# Side-chain replacements in a minibinder against an HPt domain-containing protein

The target is an HPt domain-containing protein from Bacteroidota.

Target sequence: MKQPIQLDELLERVSGNIEFINLMMDTFYNSCEERLSTMEREFEAHNYDELADRAHQLKGIVGNLSIKEAVGILKKLHEEARLKNDKQIKKLLLKLRQSIDKAHQFYLTDPIFKK

Starting binder: MKKKKKKRRELRRRIARAIGQELIQEMWDTNGGEIFTKESVEKVNEEVKKRLKEVLKDLGLEDELEED

A model of the two together, with the target as the first chain:
Amino acid sequence: MKQPIQLDELLERVSGNIEFINLMMDTFYNSCEERLSTMEREFEAHNYDELADRAHQLKGIVGNLSIKEAVGILKKLHEEARLKNDKQIKKLLLKLRQSIDKAHQFYLTDPIFKK
Amino acid sequence: MKKKKKKRRELRRRIARAIGQELIQEMWDTNGGEIFTKESVEKVNEEVKKRLKEVLKDLGLEDELEED
Repeated sequence: MKQPIQLDELLERVSGNIEFINLMMDTFYNSCEERLSTMEREFEAHNYDELADRAHQLKGIVGNLSIKEAVGILKKLHEEARLKNDKQIKKLLLKLRQSIDKAHQFYLTDPIFKK
Repeated sequence: MKKKKKKRRELRRRIARAIGQELIQEMWDTNGGEIFTKESVEKVNEEVKKRLKEVLKDLGLEDELEED
């Protein structure tokens, strides 16, 4: 996917309300590091059920934001956490951070999100 | 003065924004990240306006409530 945030989907969901999009994005990125750090700590502690539950929750949130790459990564992460596949979980956690950071930079720079 | 009115409008915006962020966070935490709909967006906006009015009244800033 060339666009890190699928804007046509997101705009339709909020009926073109850019201010509401910005509110959602700011809310997410204000807590994003804590959410990701918690998942990494759950992985390191072998708390696979908690990790899977958190991956499911975060998938819903990033789906709200139309960050479709992250949705796919979290779907896989949920599955691999249930299977306790440490190598894949570690790989997916790294890809998740990269995907969320890419969407963050798009949000911060694209003119459609004027503030 | 126009500068005082501008600063009070900016304060109102910041309070409304903080209220909105809190509401969205609560919805995500309560609903397991459920997808927002057009109805959900409208409900959040209405609740922000309601809480903003209450906060401004409690702070003695009711003059800032004359905006649509």

All structures and binding outcomes are computed rather than measured.

## Trial 1

The binder receives p.Gln21Asn and p.Glu34Asp. Gln21 lies against target Leu23, and the backbone of loop residue Glu34 hydrogen-bonds to target Asn64. Against the reference (the best design so far, here the starting binder), the predicted outcome is a loss. Asn21 bonds to target Thr27, but Asp34 only grazes the target and binder Ile35 leaves target Arg13. Looser loop contact may be responsible.

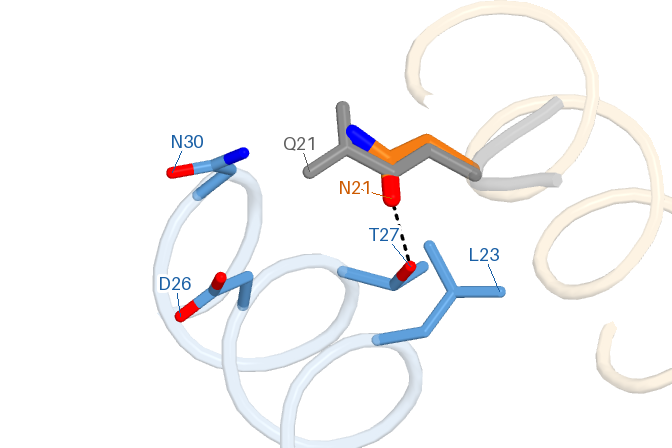
Replacement p.Gln21Asn near target Leu23 and Thr27, with the old side chain gray, the new one orange and target residues blue. In every panel, a dashed line is a polar contact in that particular model; only those that persist from model to model count as bonds in the text.

## Trial 2

Replacement p.Asp29Tyr changes a helix 1 residue that forms a salt bridge with target Arg35. The predicted effect on binding is negative. Tyr29 merely brushes target Gln57, and new packing elsewhere apparently fails to offset the missing charge pair.

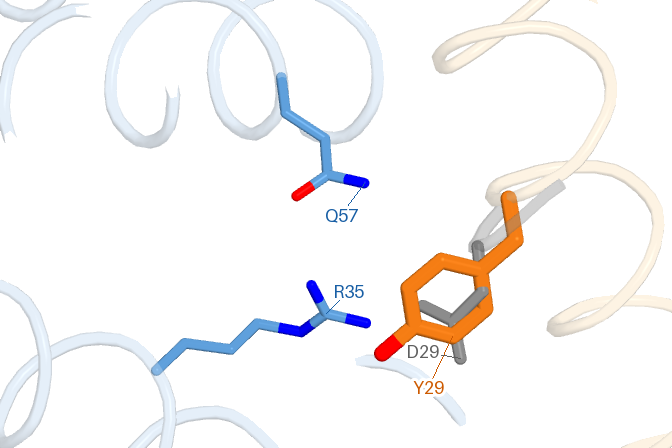
Replacement p.Asp29Tyr with target Arg35 and Gln57.

## Trial 3

This trial combines p.Ile24Met, p.Gly32Gln and p.Phe36Val. Ile24 rests on target Phe20, Leu23, Met24 and Thr27; in the loop, Gly32 skims target Gln57 and Phe36 meets target Phe20, Met24 and Asn64. Computationally, the variant binds less well than the reference. Met24 of the binder keeps the same partners and Gln32 packs against target Gln57, while Val36 trades target Phe20 for Arg13 and adds a backbone bond to Asn64. These contacts single out no cause.

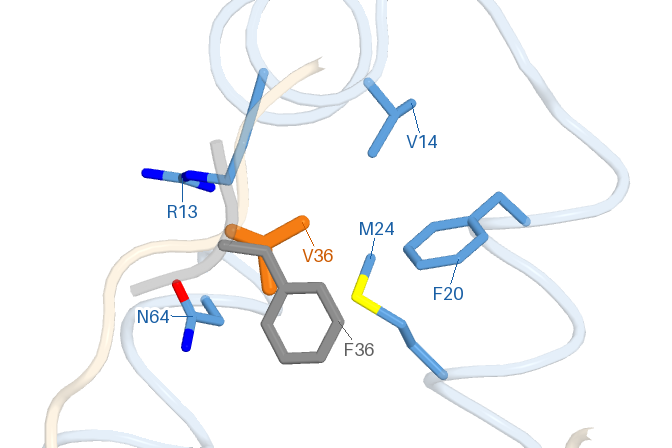
Replacement p.Phe36Val with target Arg13, Phe20, Met24 and Asn64.

## Trial 4

The replacements are p.Trp28Leu, p.Gly32Thr and p.Lys38Tyr. Trp28 covers target Met24, Thr27, Phe28, Ile61 and Leu65, Gly32 skims target Gln57, and Lys38 in helix 2 pairs with target Glu12. The predicted outcome is a large loss. The binder cannot be placed reliably. Removing the broad indole ring from a hydrophobic patch is a plausible cause, although the lost charge or a stiffer loop could contribute.

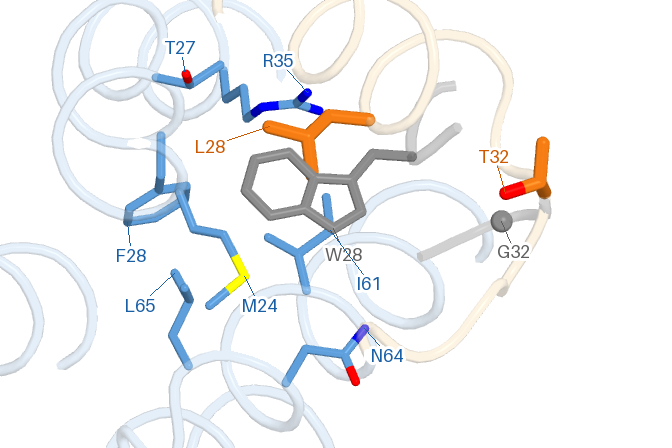
Replacements p.Trp28Leu and p.Gly32Thr with target Met24, Phe28, Ile61 and Leu65.

## Trial 5

Replacement p.Asn45Met alters a helix 2 residue in marginal contact with target Asn17 and Phe20. The predicted effect is neutral, so the reference stands. Met45 settles against target Phe20, a suitable nonpolar partner, but this seems insufficient alone.

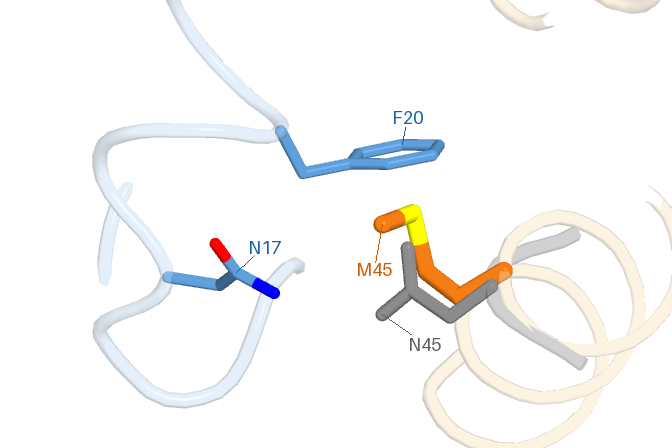
Replacement p.Asn45Met with target Asn17 and Phe20.

## Trial 6

Replacement p.Ile35Val shortens a loop residue lying against target Arg13, Gly63 and Asn64. The variant is computed to bind comparably to the reference and is not kept. Val35 retains only target Arg13, while binder Arg17 gains packing with target Leu23, perhaps in compensation.

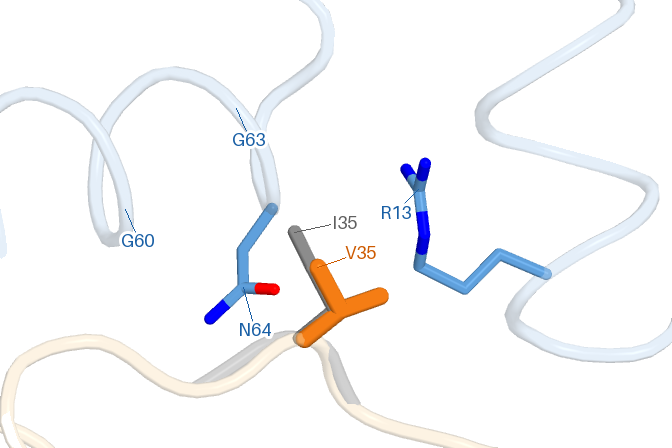
Replacement p.Ile35Val with target Arg13, Gly63 and Asn64.

## Trial 7

This trial pairs p.Ile35Gln with p.Asn45Met. Ile35 contacts target Arg13, Gly63 and Asn64, while Asn45 grazes target Asn17 and Phe20. The predicted outcome is a gain, and the variant becomes the reference. Gln35 touches the target only lightly, Met45 spreads over target Glu19, Phe20 and Leu23, and binder Gln21 bonds to target Asn30. Since Met45 alone is neutral, Gln35 probably contributes, possibly by letting helix 2 sit closer.

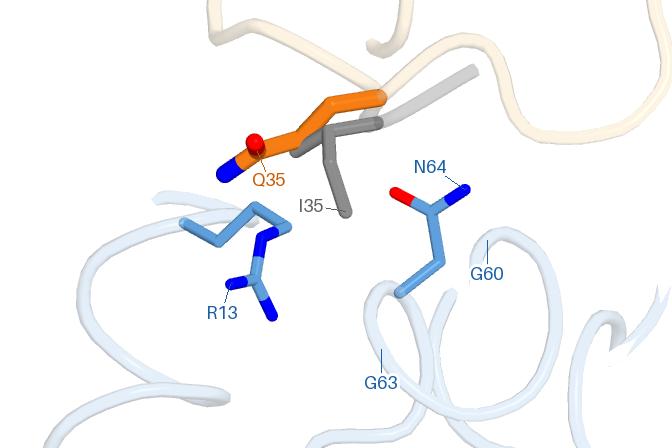
Replacement p.Ile35Gln with target Arg13, Gly63 and Asn64.

## Trial 8

Replacement p.Gln35Val changes the residue now brushing target Arg13 and Asn64. The predicted effect is negative. Val35 packs against target Arg13, but binder Phe36 loses packing with target Asn64 and binder Gln21 its bond to target Asn30. In this background, a branched side chain may seat the loop less well.

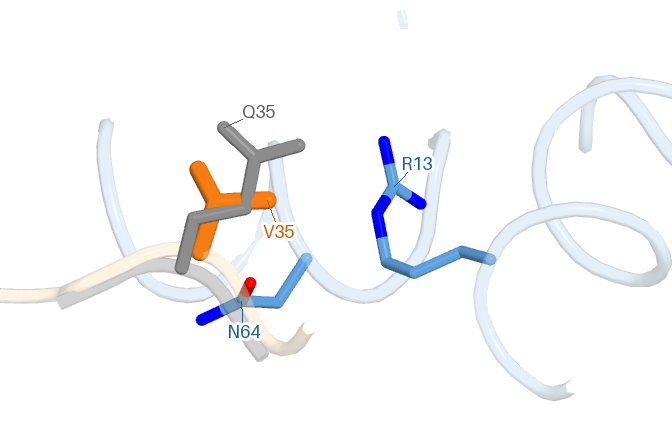
Replacement p.Gln35Val with target Arg13 and Asn64.

## Trial 9

Replacement p.Phe36Ala removes a ring that contacts target Arg13, Phe20, Met24 and Asn64; the residue's backbone also bonds to Asn64. Computationally, the variant binds better and becomes the reference. Ala36 keeps only the backbone bond. Elsewhere some contacts lapse, but binder Arg12 pairs with target Glu19, binder Gln25 bonds to target Arg35, and binder Trp28 reaches target Leu65. Less bulk may allow a better overall fit.

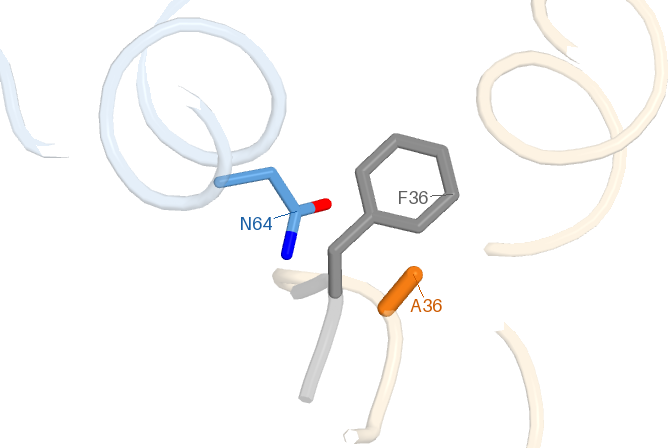
Replacement p.Phe36Ala beside target Asn64, with the old binder laid onto the new pose.

## Trial 10

The replacements are p.Glu34Lys, p.Ala36Leu and p.Lys38Pro. Glu34 now bonds to target His56, Ala36 to target Asn64, and Lys38 engages target Glu12 and Arg13. The predicted outcome is a loss. The pose shifts: Lys34 bonds to target Asn64 through its backbone, Leu36 meets target Arg13, Met24 and Asn64, and Pro38 keeps only target Arg13. The added packing probably cannot replace the polar links to target His56, Glu12 and Glu19.

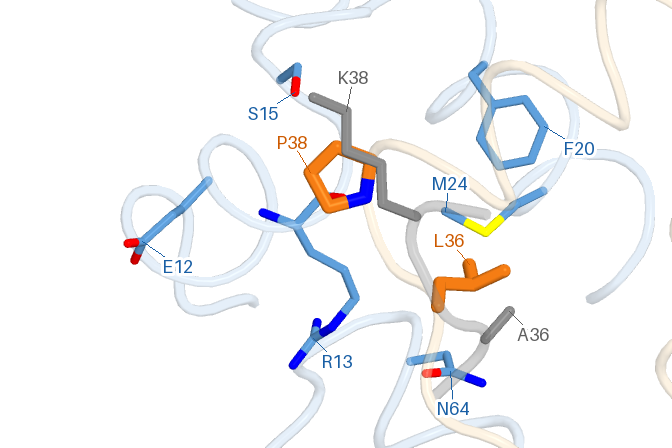
Replacements p.Ala36Leu and p.Lys38Pro near target Glu12, Arg13 and Asn64, with the old binder laid onto the new pose.

## Trial 11

This trial combines p.Gln21Met, p.Ile24Val and p.Lys50Arg. Gln21 rests on target Thr27, Ile24 on target Phe20, Leu23, Met24 and Thr27, and Lys50 in helix 2 has no stable partner. The predicted effect is negative. Met21 reaches target Asp26 and Asn30 and makes a backbone bond with Thr27, Val24 keeps the same partners, and Arg50 stays free. Broken links to target Glu19 and Arg35 may explain the decline.

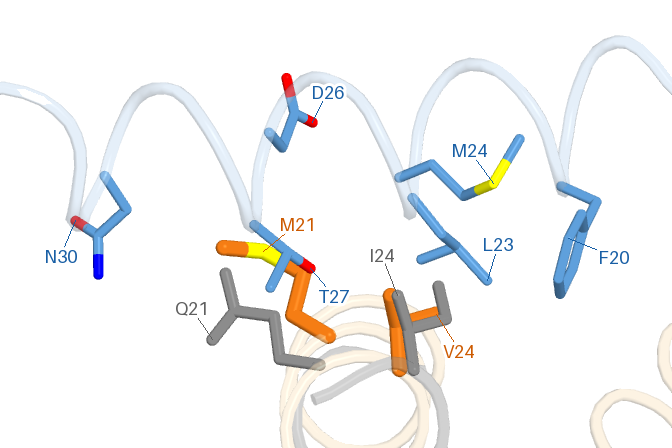
Replacements p.Ile24Val and p.Gln21Met with target Phe20, Leu23, Asp26 and Thr27.

## Trial 12

Replacement p.Met27Leu affects a helix 1 residue without lasting target contact. The variant is computed to bind far less well than the reference. Leu27 also stays off the target, yet binder Arg12 loses target Glu19 and binder Lys38 loses the backbone of target Glu12. The effect is presumably indirect, perhaps through packing within the binder.

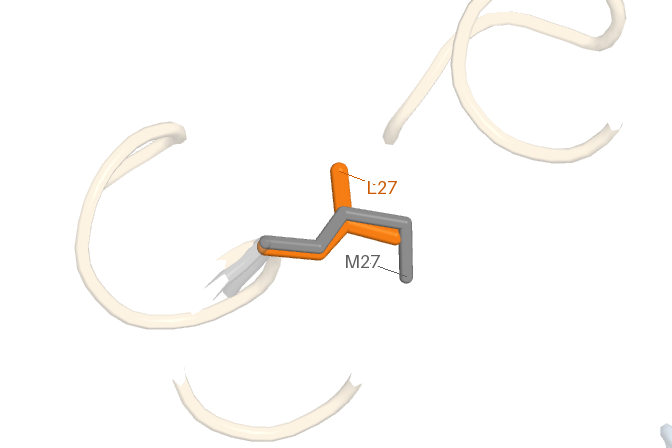
Replacement p.Met27Leu, with no target residue near enough to draw.

## Trial 13

The replacements are p.Gln25His, p.Gln35Lys and p.Val48Ala. Gln25 bonds to target Arg35, Gln35 lies on target Gly63 and Asn64, and Val48 in helix 2 skims target Phe20 and Leu23. The predicted outcome is a large loss. His25 exchanges its bond for packing with target Thr27, and Ala48 loses contact. Lys35 pairs with target Glu9 but sits near the positive target Arg13 and Lys68, so repulsion may add to the cost.

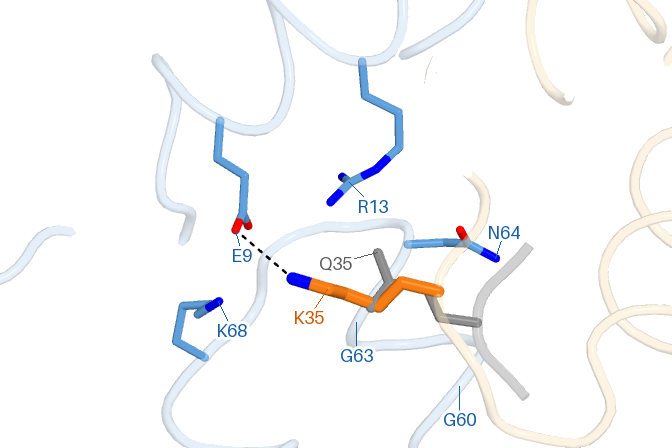
Replacement p.Gln35Lys with target Glu9, Arg13 and Lys68.

## Trial 14

Replacement p.Arg12Tyr changes the helix 1 residue paired with target Glu19. The predicted effect is negative. Tyr12 finds no stable partner and no other contact changes, which suggests that the salt bridge itself contributes.

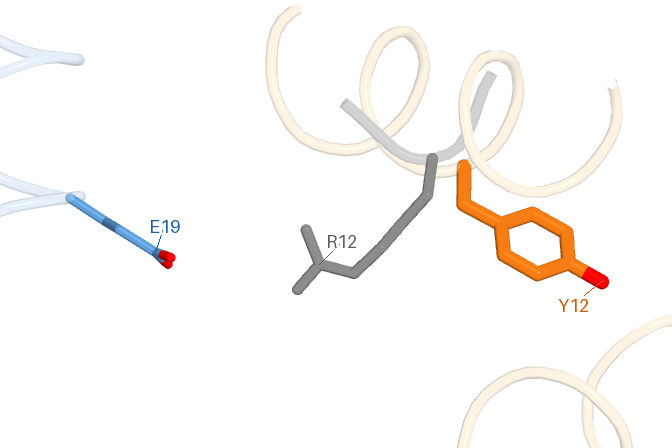
Replacement p.Arg12Tyr with target Glu19.

## Trial 15

This trial combines p.Gln21Met, p.Glu34Ile and p.Ala36Met. The original residues contact target Thr27, His56 and Asn64, respectively. Computationally, the variant binds much less well than the reference. Met21 lies on target Asp26 and Asn30, Ile34 makes a backbone bond to target Asn64, and Met36 fills the space phenylalanine once held. Renewed bulk and lost links to target His56 and Glu19 are plausible causes.

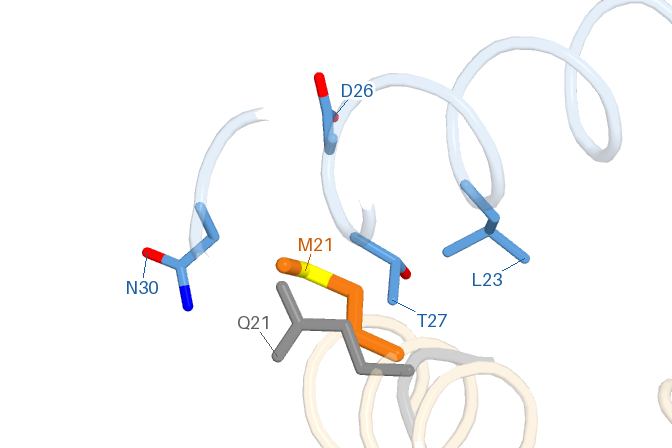
Replacement p.Gln21Met with target Asp26, Thr27 and Asn30.

## Trial 16

Replacement p.Glu34Lys, now alone, reverses the charge of the residue bonded to target His56. The predicted outcome is a large loss. Lys34 makes no lasting contact, and the bonds to target Glu19 and the Glu12 backbone also break. Lysine cannot accept a hydrogen bond from histidine as glutamate can, which may unsettle the loop.

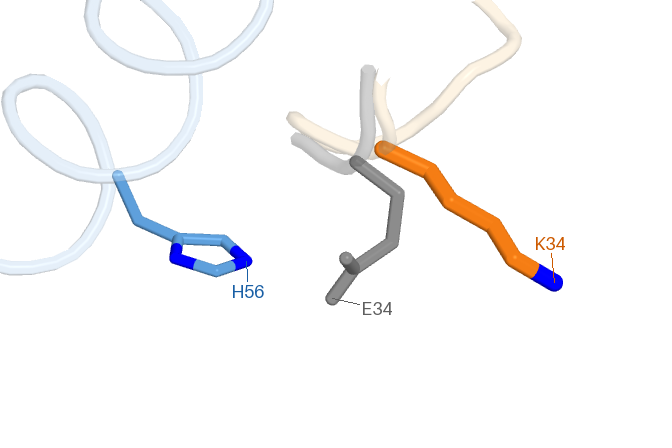
Replacement p.Glu34Lys with target His56.

## Trial 17

The replacements are p.Gln35Val and p.Met45Gln. Gln35 lies on target Gly63 and Asn64, and Met45 covers target Val14, Asn17 and Phe20. The predicted effect is strongly negative. Val35 only grazes target Asn64 and Gln45 only target Asn17, while several distant polar links lapse. A polar amide probably suits the Val14–Phe20 surface poorly, although Val35 may share responsibility.

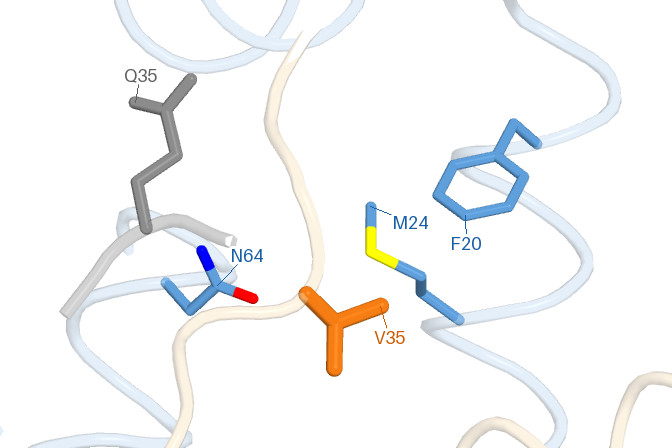
Replacement p.Gln35Val near target Phe20, Met24 and Asn64, with the old binder laid onto the new pose.

## Trial 18

This trial combines p.Ala16Tyr, p.Gln21Ser and p.Ile24Val in helix 1. Ala16 brushes target Leu23, Gln21 rests on target Thr27, and Ile24 on target Phe20, Leu23, Met24 and Thr27. The variant is computed to bind better and becomes the reference. Tyr16 packs against target Glu19 and Leu23, Ser21 makes only light contact, Val24 keeps the same partners, and binder Glu67 approaches target Glu19. The ring's added coverage is a plausible benefit, but no replacement is isolated.

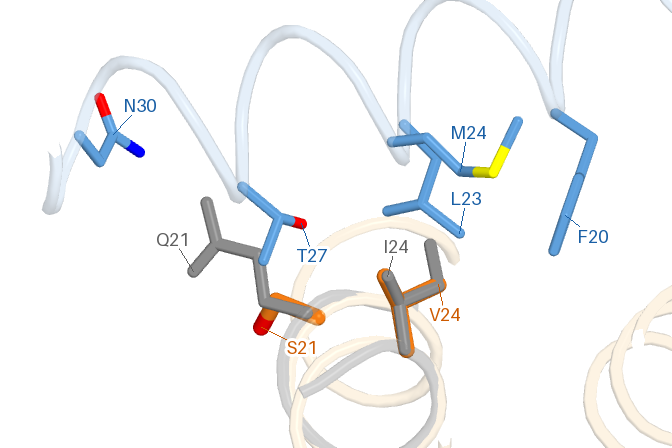
Replacements p.Ile24Val and p.Gln21Ser with target Phe20, Leu23, Met24 and Thr27.

## Trial 19

The replacements are p.Met27Leu and p.Gln35Val. Met27 now skims target Met24, and Gln35 lies on target Gly60, Gly63 and Asn64. The predicted outcome is a wash, so the reference stands. Leu27 stays off the target, and Val35 meets target Arg13, Gly63 and Asn64. New bonds to target Lys59 and Ser15 may offset those lost to His56 and the Glu12 backbone. Each replacement is unfavorable alone in an earlier reference, so background appears to matter.

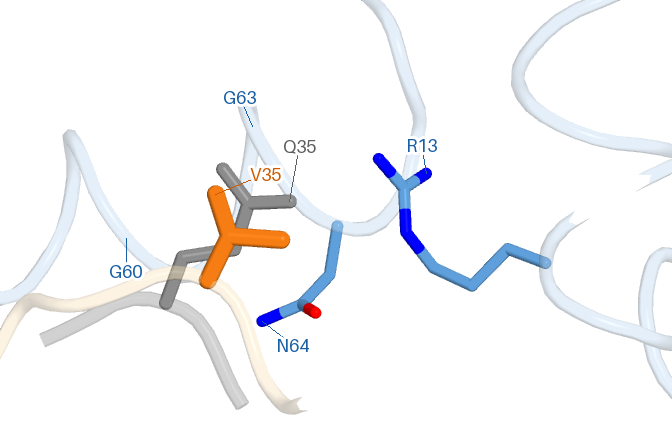
Replacement p.Gln35Val with target Arg13, Gly60, Gly63 and Asn64.

## Final design and target preferences

The best design is that of trial 18, carrying p.Ala16Tyr, p.Gln21Ser, p.Ile24Val, p.Ile35Gln, p.Phe36Ala and p.Asn45Met. It is predicted to bind far better than the starting binder, with a confidently modelled interface.

Final binder: MKKKKKKRRELRRRIYRAIGSELVQEMWDTNGGEQATKESVEKVMEEVKKRLKEVLKDLGLEDELEED

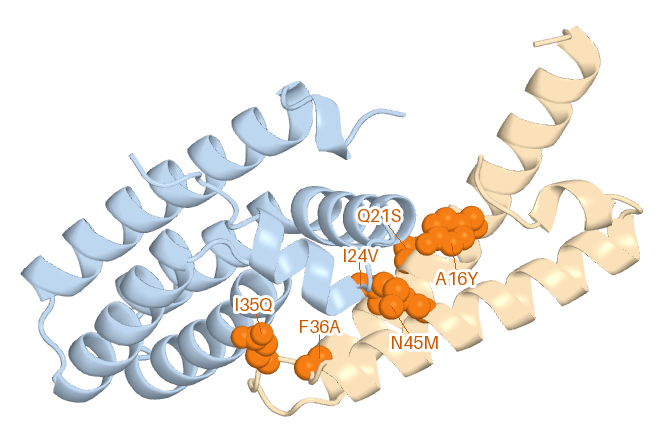
The final complex, with the target pale blue, the binder pale orange and side chains that differ from the start as orange spheres.

The predictions favor nonpolar coverage of the target's helical face. Binder Trp28 supplies a large ring for target Met24, Phe28, Ile61 and Leu65, and Val24 a compact aliphatic group for target Phe20 and Leu23. Binder Val41, Val44 and Met45 surround target Phe20, while Tyr16, accepted together with a small Ser21, extends coverage along target Leu23.

Around this core, the predictions favor complementary polar groups: positive binder Arg12 and Lys38 opposite target Glu19 and Glu12, and binder Glu34 as an acceptor for target His56. In the loop, they favor neutral Gln35 and a small Ala36 whose backbone bonds to target Asn64.

They disfavor lysine at binder position 34 and tyrosine in place of Arg12 or Asp29. On the weaker evidence of combined replacements, they also disfavor shrinking Trp28, positive charge at 35, methionine at 21 and a polar residue at 45. Bulk at binder position 36 is best avoided, since it adds contacts without improving predicted binding.